# Designing a minibinder for an acidic helix

How does a protein grip a surface crowded with carboxylates, groups already well satisfied by water? This site on a YolD-like family protein from Paenibacillus poses that problem: it is mostly helical and rich in aspartate and glutamate, with a phenylalanine among them.

Target sequence: MYAVPKPGKKTKSSRPSRDDFELQELAEKLEEAKESNARLNLTVWRMPEQVQGTIDKLDPGTQRVHIQTRFDGMLKVPFIDILSAERVE

Starting binder, 92 residues: HEKYELVIELIDPDVVVLRIKDKDGNVVAEKIVRGLGLSEKKAERLRRLLRRIRELGQRYIDRHRLSEAELAEVLRRIARWIRRFVRRLKRQ

Here is the predicted structure of the unmutated complex.
């Protein structure tokens, strides 16, 4: 099981704050998608468009999620910057 | 201040019952997840997840002033989490 970072508090004009329950829920979504090789649409803080891809790895050492995209290669995104993840229909 | 208790039970490794109770023990929200179809071994893995979900969910409920509608939504989120986890277990 991926150990989520503790919620950070940066509230002004910054990344939305999430409780550890919300972060653990997100982590479990990503782990399930990784194991099922499901394509996801991810909303990432400060990225103008959603990222679409599959989850290659959740790396606890760097606290980054490795997302394999179709056209832009492998993106390594801080876990805490992932605001939502939904399956592509 | 209002105090709510999150209760999670795994019954006969096929059903999870999720409830929110108020201070008097009244059930103010309930969600039942059925048809899990897990072996005893996989059910034990689910039990470990449920203990963690209960701990995290209880803290979330304690920290926020949630309406009964919002509490019901917490249960729906937990139910989706459980279903995702069970899908993973069955692929193993």
């Amino acid at each position: 099981m991926y150990a989520v970072p503790k919620p950070g508090k940066k509230t002004k004009s910054s990344r939305p704050s999430r409780d550890d329950f919300e972060l653990q829920e997100l982590a479990e979504k990503l782990e399930e998608a990784k194991e099922s090789n499901a394509r996801l649409n991810l909303t990432v803080w400060r990225m103008p468009e959603q990222v679409q891809g599959t989850i290659d790895k959740l790396d606890p050492g760097t606290q980054r999620v490795h997302i394999q995209t179709r056209f832009d290669g492998m993106l390594k995104v801080p876990f805490i910057d992932i605001l939502s993840a939904e399956r592509v229909e | 201040h209002e105090k709510y208790e999150l209760v999670i039970e795994l019954i006969d490794p096929d059903v999870v019952v999720l409830r929110i109770k108020d201070k008097d023990g009244n059930v103010v929200a309930e969600k039942i997840v059925r048809g899990l179809g897990l072996s005893e071994k996989k059910a034990e893995r689910l039990r470990r997840l449920l203990r963690r979900i209960r701990e995290l969910g209880q803290r979330y409920i304690d920290r926020h002033r949630l309406s009964e509608a919002e509490l019901a939504e917490v249960l729906r989120r937990i139910a989706r989490w459980i279903r995702r986890f069970v899908r993973r277990l069955k692929r193993q």

All structures and outcomes here are predictions from a model, and none has been checked by experiment. Each candidate makes substitutions in the binder, starting from the best design so far, and they carry forward only where stated.

## 1. Y60M/R77K

Binder Tyr60 lies against target Asp19, Phe21 and Glu22, while binder Arg77 touches Phe21 and forms a salt bridge with target Glu25. What does Y60M/R77K do?

Predicted affinity stays about the same. The candidate cannot be placed reliably on the target, so contacts offer no explanation.

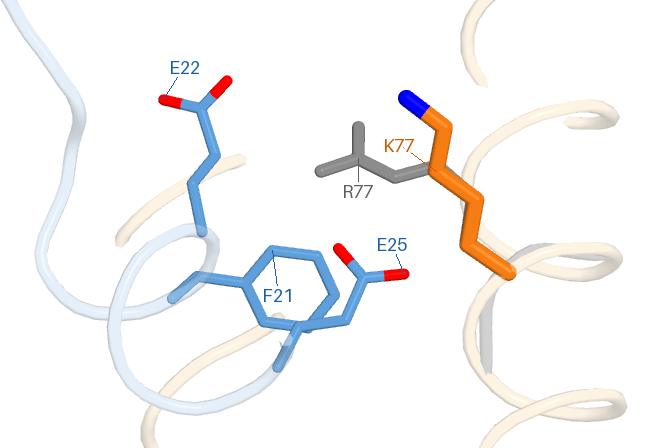
R77K overlaid on the earlier pose, with the old side chain gray, the new one orange, and target Phe21, Glu22 and Glu25 blue. In every panel, a dashed line is a polar contact in that particular model; a bond that most other predictions lack is treated as absent in the text.

## 2. R63K/R88M

Binder Arg63 pairs with target Asp19; binder Arg88 pairs with target Glu28 and Glu35 and touches Glu31 and Glu32. How does R63K/R88M fare?

The calculation shows no clear preference. Lys63 only grazes Asp19, and Met88 rests against Glu35, suggesting that the lost salt bridges are dispensable in this design.

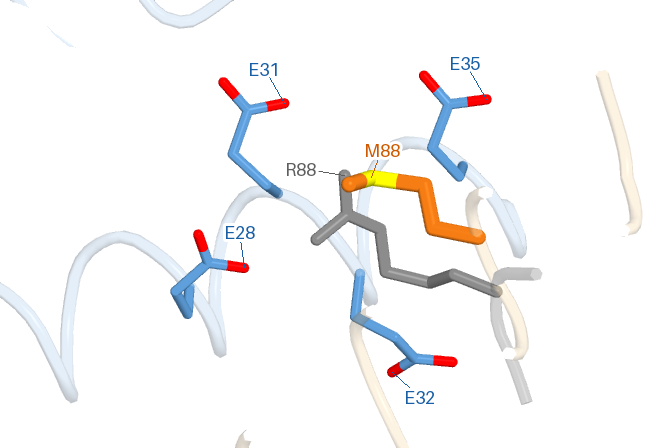
R88M beside target Glu28, Glu31, Glu32 and Glu35.

## 3. L49V/R63L

Binder Leu49 has no consistent target contact, whereas Arg63 bridges to target Asp19. What follows from L49V/R63L?

Predicted affinity decreases, and the binding geometry is uncertain. Leucine cannot pair with a carboxylate and valine suits helices poorly, so either substitution could contribute.

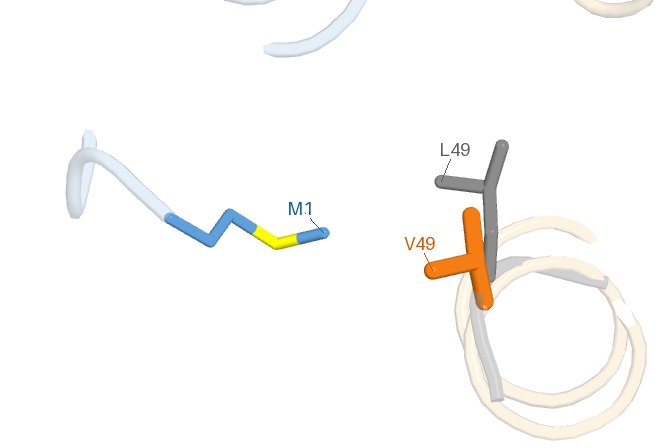
L49V overlaid on the earlier pose, with target Met1.

## 4. R59K/R77F

Binder Arg59 pairs with target Asp20, and binder Arg77 meets target Phe21 and Glu25. How does the calculation treat R59K/R77F?

It is disfavored, and no dependable pose emerges. Shortening one cation and removing another may suit this acidic surface poorly.

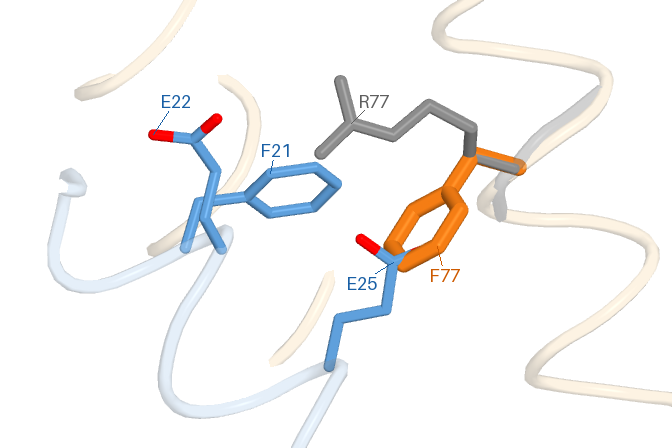
R77F overlaid on the earlier pose, with target Phe21, Glu22 and Glu25.

## 5. L49M/R77K

What happens with L49M/R77K, given that Leu49 lacks a steady partner and Arg77 contacts target Phe21 and Glu25?

The modelled interaction is about as strong as before. The binder shifts: Met49 touches target Glu28, and Lys77 pairs with target Asp19. New salt bridges from binder Arg84 and Arg88 may offset the one lost between binder Arg59 and target Asp20.

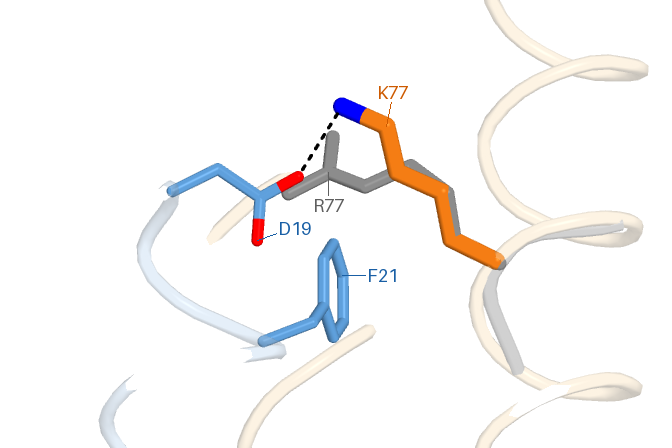
R77K with target Asp19 and Phe21, the old binder overlaid on the new pose.

## 6. R63N/R84Y

Binder Arg63 pairs with target Asp19, and binder Arg84 rests against target Lys29 and Glu32. What is the effect of R63N/R84Y?

Predicted affinity is essentially unchanged. With the pose unresolved, it is unclear why losing these charges is tolerated.

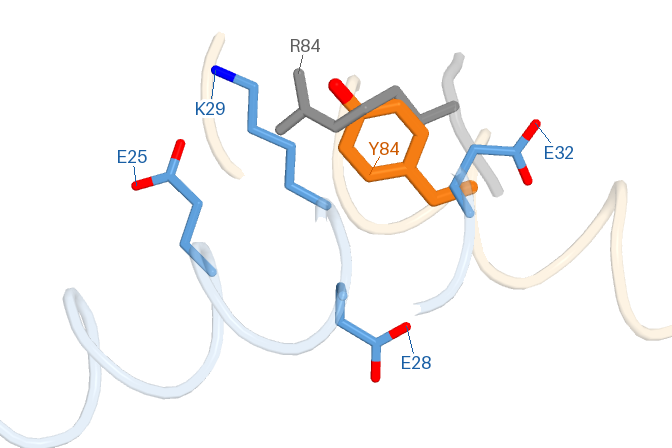
R84Y beside target Glu25, Glu28, Lys29 and Glu32.

## 7. Y60H

Binder Tyr60 touches target Asp19, Phe21 and Glu22. What does the smaller ring of Y60H do?

Predicted affinity increases greatly, and this becomes the best design so far. His60 keeps those contacts and adds a hydrogen bond to Asp19, as does binder His64. The compact imidazole probably places a donor where the carboxylate can use it.

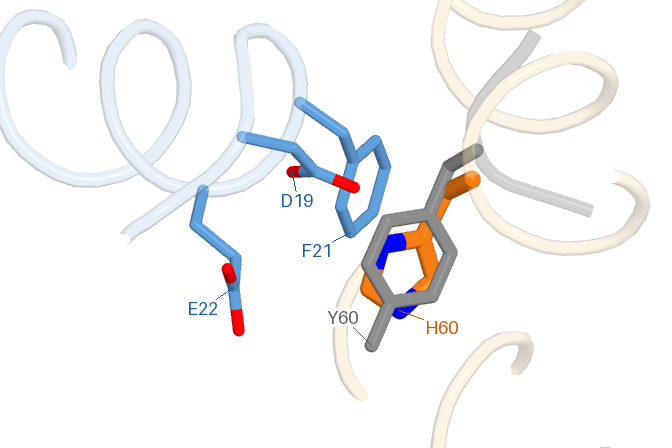
Y60H beside target Asp19, Phe21 and Glu22.

## 8. L18I/L49M

Binder Leu18, in the second strand, has no steady target contact; Leu49, in the first helix, just brushes target Met1. How does L18I/L49M fare?

The modelled interaction gets stronger, and both substitutions carry forward. Met49 settles against Met1, while Ile18 stays out of the interface. Methionine's longer reach is a plausible reason, though neither substitution is tested alone.

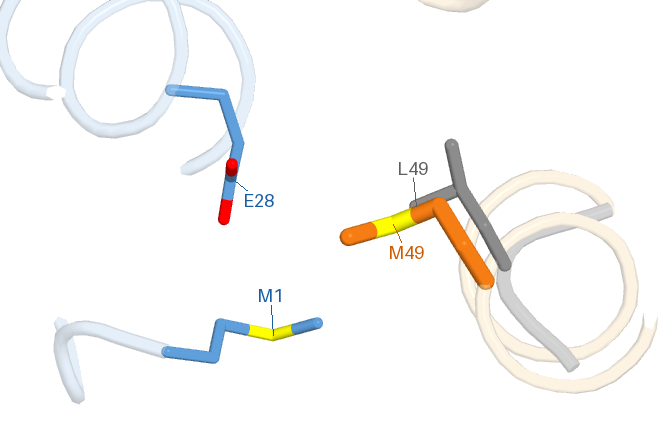
L49M beside target Met1 and Glu28.

## 9. R77W/R87Y

Binder Arg77 and Arg87 pair with target Glu25 and Glu32, respectively. What happens when R77W/R87Y makes both aromatic?

The calculation strongly disfavors it. Trp77 spreads over target Phe21, Gln24, Glu25 and Glu28, but Tyr87 finds no lasting partner. Added packing apparently cannot repay the lost charge pairs, including that of binder Arg63 with target Asp20.

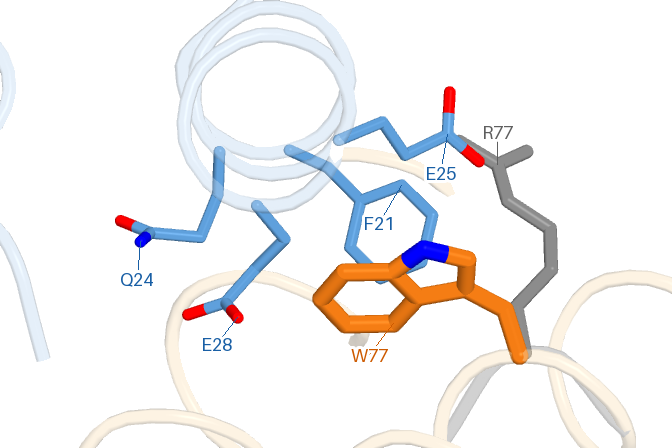
R77W with target Phe21, Gln24, Glu25 and Glu28, the old binder overlaid on the new pose.

## 10. R84H

Binder Arg84 lies along target Lys29 and Glu32. What does R84H do?

Predicted affinity decreases. His84 retains only Glu32, and binder Arg63 and Arg88 lose salt bridges. A shorter, mostly neutral side chain may alter how this design sits.

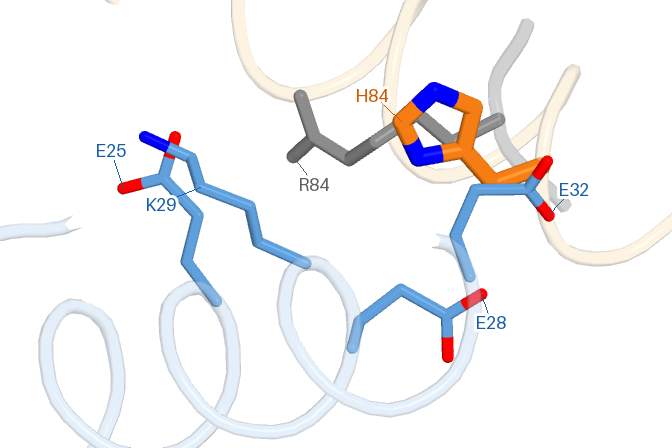
R84H beside target Glu25, Glu28, Lys29 and Glu32.

## 11. R77K

Binder Arg77 bridges to target Glu25. What does R77K do by itself?

The modelled interaction gets much weaker. Lys77 pairs with target Asp19 instead, and the shifted binder loses contacts with target Met1 and Asp20. Charge is conserved, so the displacement is the likely cost.

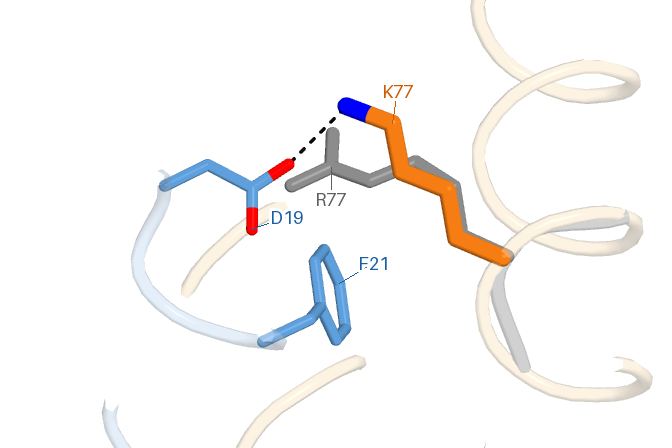
R77K with target Asp19 and Phe21, the old binder overlaid on the new pose.

## 12. E73D/R77K

Binder Glu73 has no regular target partner and sits a turn from Arg77, which pairs with target Glu25. How does E73D/R77K fare?

Predicted affinity decreases sharply. Asp73 remains unengaged, while Lys77 meets target Asp19 and Phe21. Displacement again seems responsible, with binder Leu56 leaving target Asp20 and Phe21.

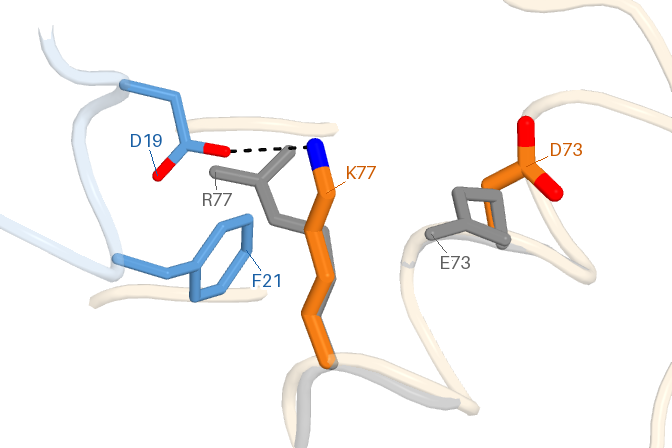
E73D/R77K with target Asp19 and Phe21, the old binder overlaid on the new pose.

## 13. S67T/R77K

What comes of S67T/R77K, which changes a loop serine without steady target contact and the arginine paired with target Glu25?

This candidate is heavily disfavored by the calculation. Thr67 gains no partner, and Lys77 turns to target Asp19. The accompanying shift costs packing against target Met1 and Asp20, which probably explains the result.

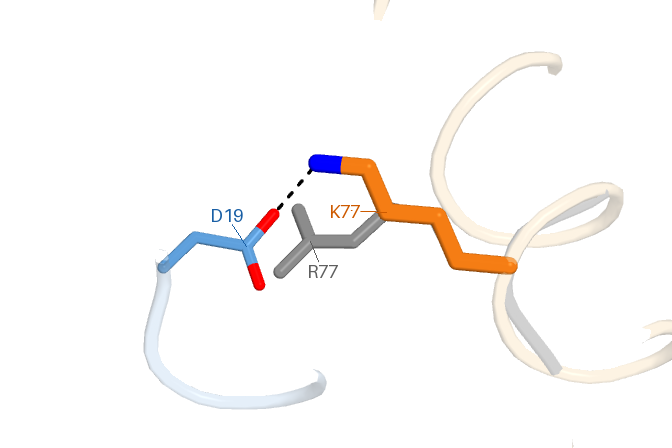
R77K with target Asp19, the old binder overlaid on the new pose.

## 14. R59Q/R63F

Binder Arg59 pairs with target Asp20, and binder Arg63 with target Asp19 and Asp20. What does R59Q/R63F do?

The modelled interaction becomes far weaker, with no reliable pose. Neutral replacements presumably leave these aspartates without countercharges, though their separate effects are unknown.

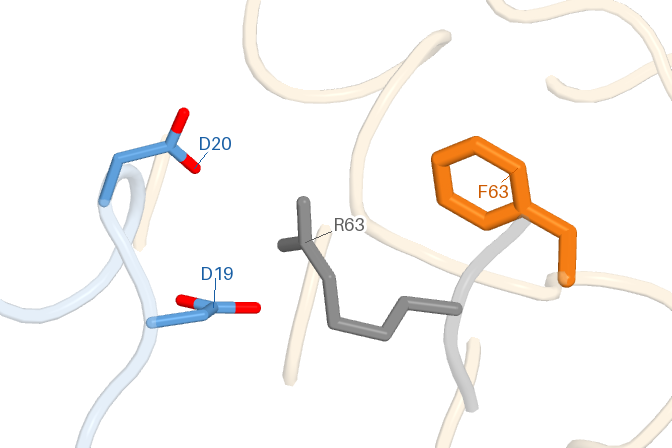
R63F overlaid on the earlier pose, with target Asp19 and Asp20.

## 15. H60Y/A69S

Binder His60 hydrogen-bonds to target Asp19 and touches Phe21 and Glu22; binder Ala69 has no persistent contact. What follows from H60Y/A69S?

Predicted affinity decreases greatly. Ser69 stays unengaged and Tyr60 keeps the packing, but the hydrogen bonds to Asp19 from binder positions 60 and 64 disappear. Together with candidate 7, this points to those bonds as the cause.

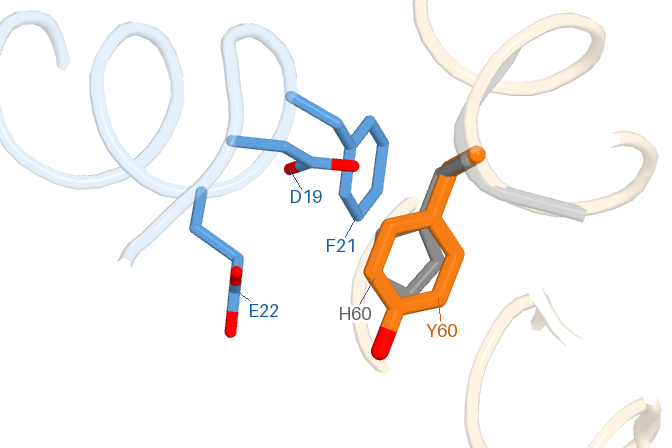
H60Y beside target Asp19, Phe21 and Glu22.

## 16. R88N

Binder Arg88 bridges to target Glu28 and Glu35 and touches Glu31 and Glu32. How does R88N fare?

The calculation disfavors it. Asn88 touches only Glu35, and binder Met49 leaves target Met1. Reach may matter alongside charge, since the longer methionine is tolerated in candidate 2, albeit in a different background.

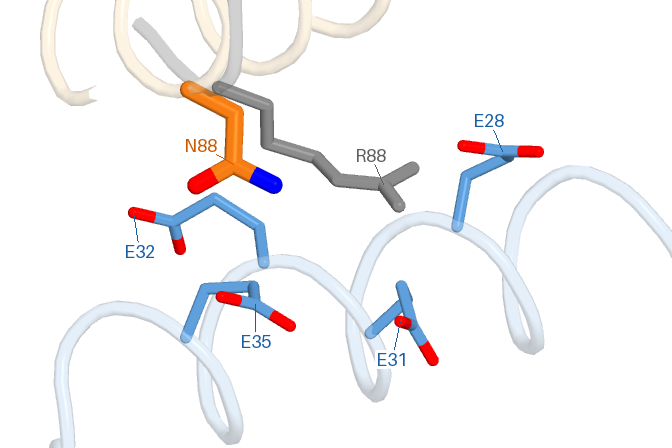
R88N beside target Glu28, Glu31, Glu32 and Glu35.

## 17. R45A/R77K

Binder Arg45, in the first helix, has no steady target contact, while Arg77 pairs with target Glu25. What does R45A/R77K do?

Predicted affinity increases, and both substitutions are kept. Lys77 lies against target Phe21 and Glu25, and binder Arg80 takes over the Glu25 salt bridge. Binder Ile53 and Val74 gain contacts with target Met1 and Phe21, respectively. Only R45A separates this from candidate 11, so it appears to change how lysine is accommodated. Ala45 has no target partner, leaving the mechanism unexplained.

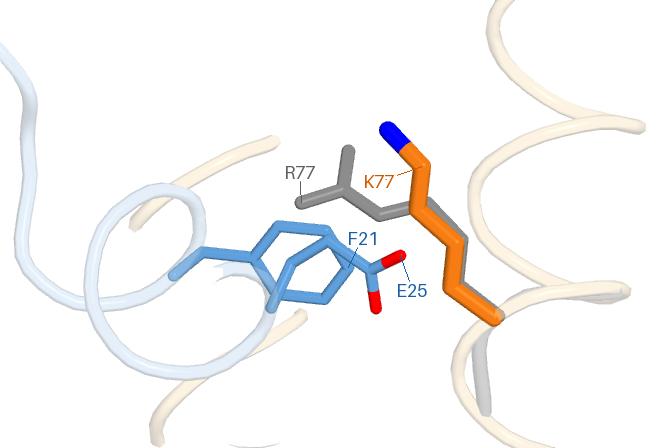
R77K with target Phe21 and Glu25, the old binder overlaid on the new pose.

## What this target wants

Candidate 17 is the best design overall. It carries L18I/R45A/L49M/Y60H/R77K and has a confidently modelled interface, with far higher predicted affinity than the start.

Final sequence: HEKYELVIELIDPDVVVIRIKDKDGNVVAEKIVRGLGLSEKKAEALRRMLRRIRELGQRHIDRHRLSEAELAEVLRKIARWIRRFVRRLKRQ

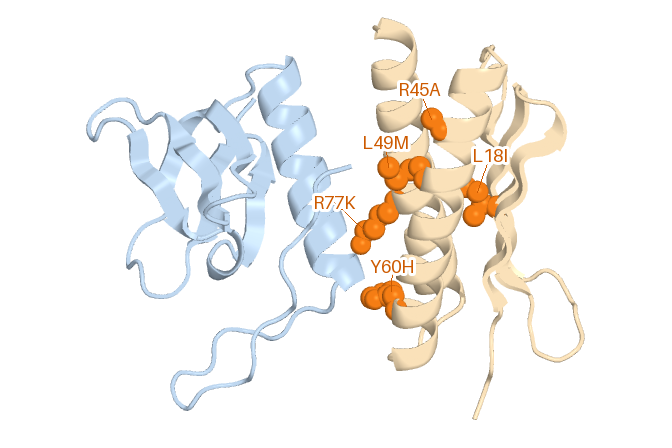
The final complex, with the target pale blue, the binder pale orange and side chains that differ from the start as orange spheres.

Along the binder's first helix and the following loop, the predictions favor hydrogen-bond donors for target Asp19, above all His60, accompanied by His64. Binder Arg59 supplies a countercharge for target Asp20. Nonpolar binder residues do the packing: Met49 and Ile53 against target Met1, and Leu56 against target Asp20 and Gln24.

On the second helix, the favored design surrounds target Phe21 with binder Val74, Ile78, Trp81 and the chain of Lys77. Long cations at binder positions 80, 84, 87 and 88 meet target Glu25, Glu28, Glu32 and Glu35. Several of these roles rest on modelled contacts alone.

Once His60 is present, the predictions argue against restoring tyrosine, placing short side chains at 84 or 88, or neutralizing 59 with 63 or 77 with 87. In that setting they favor Lys77 only alongside Ala45, so even a substitution that preserves charge must be judged in context.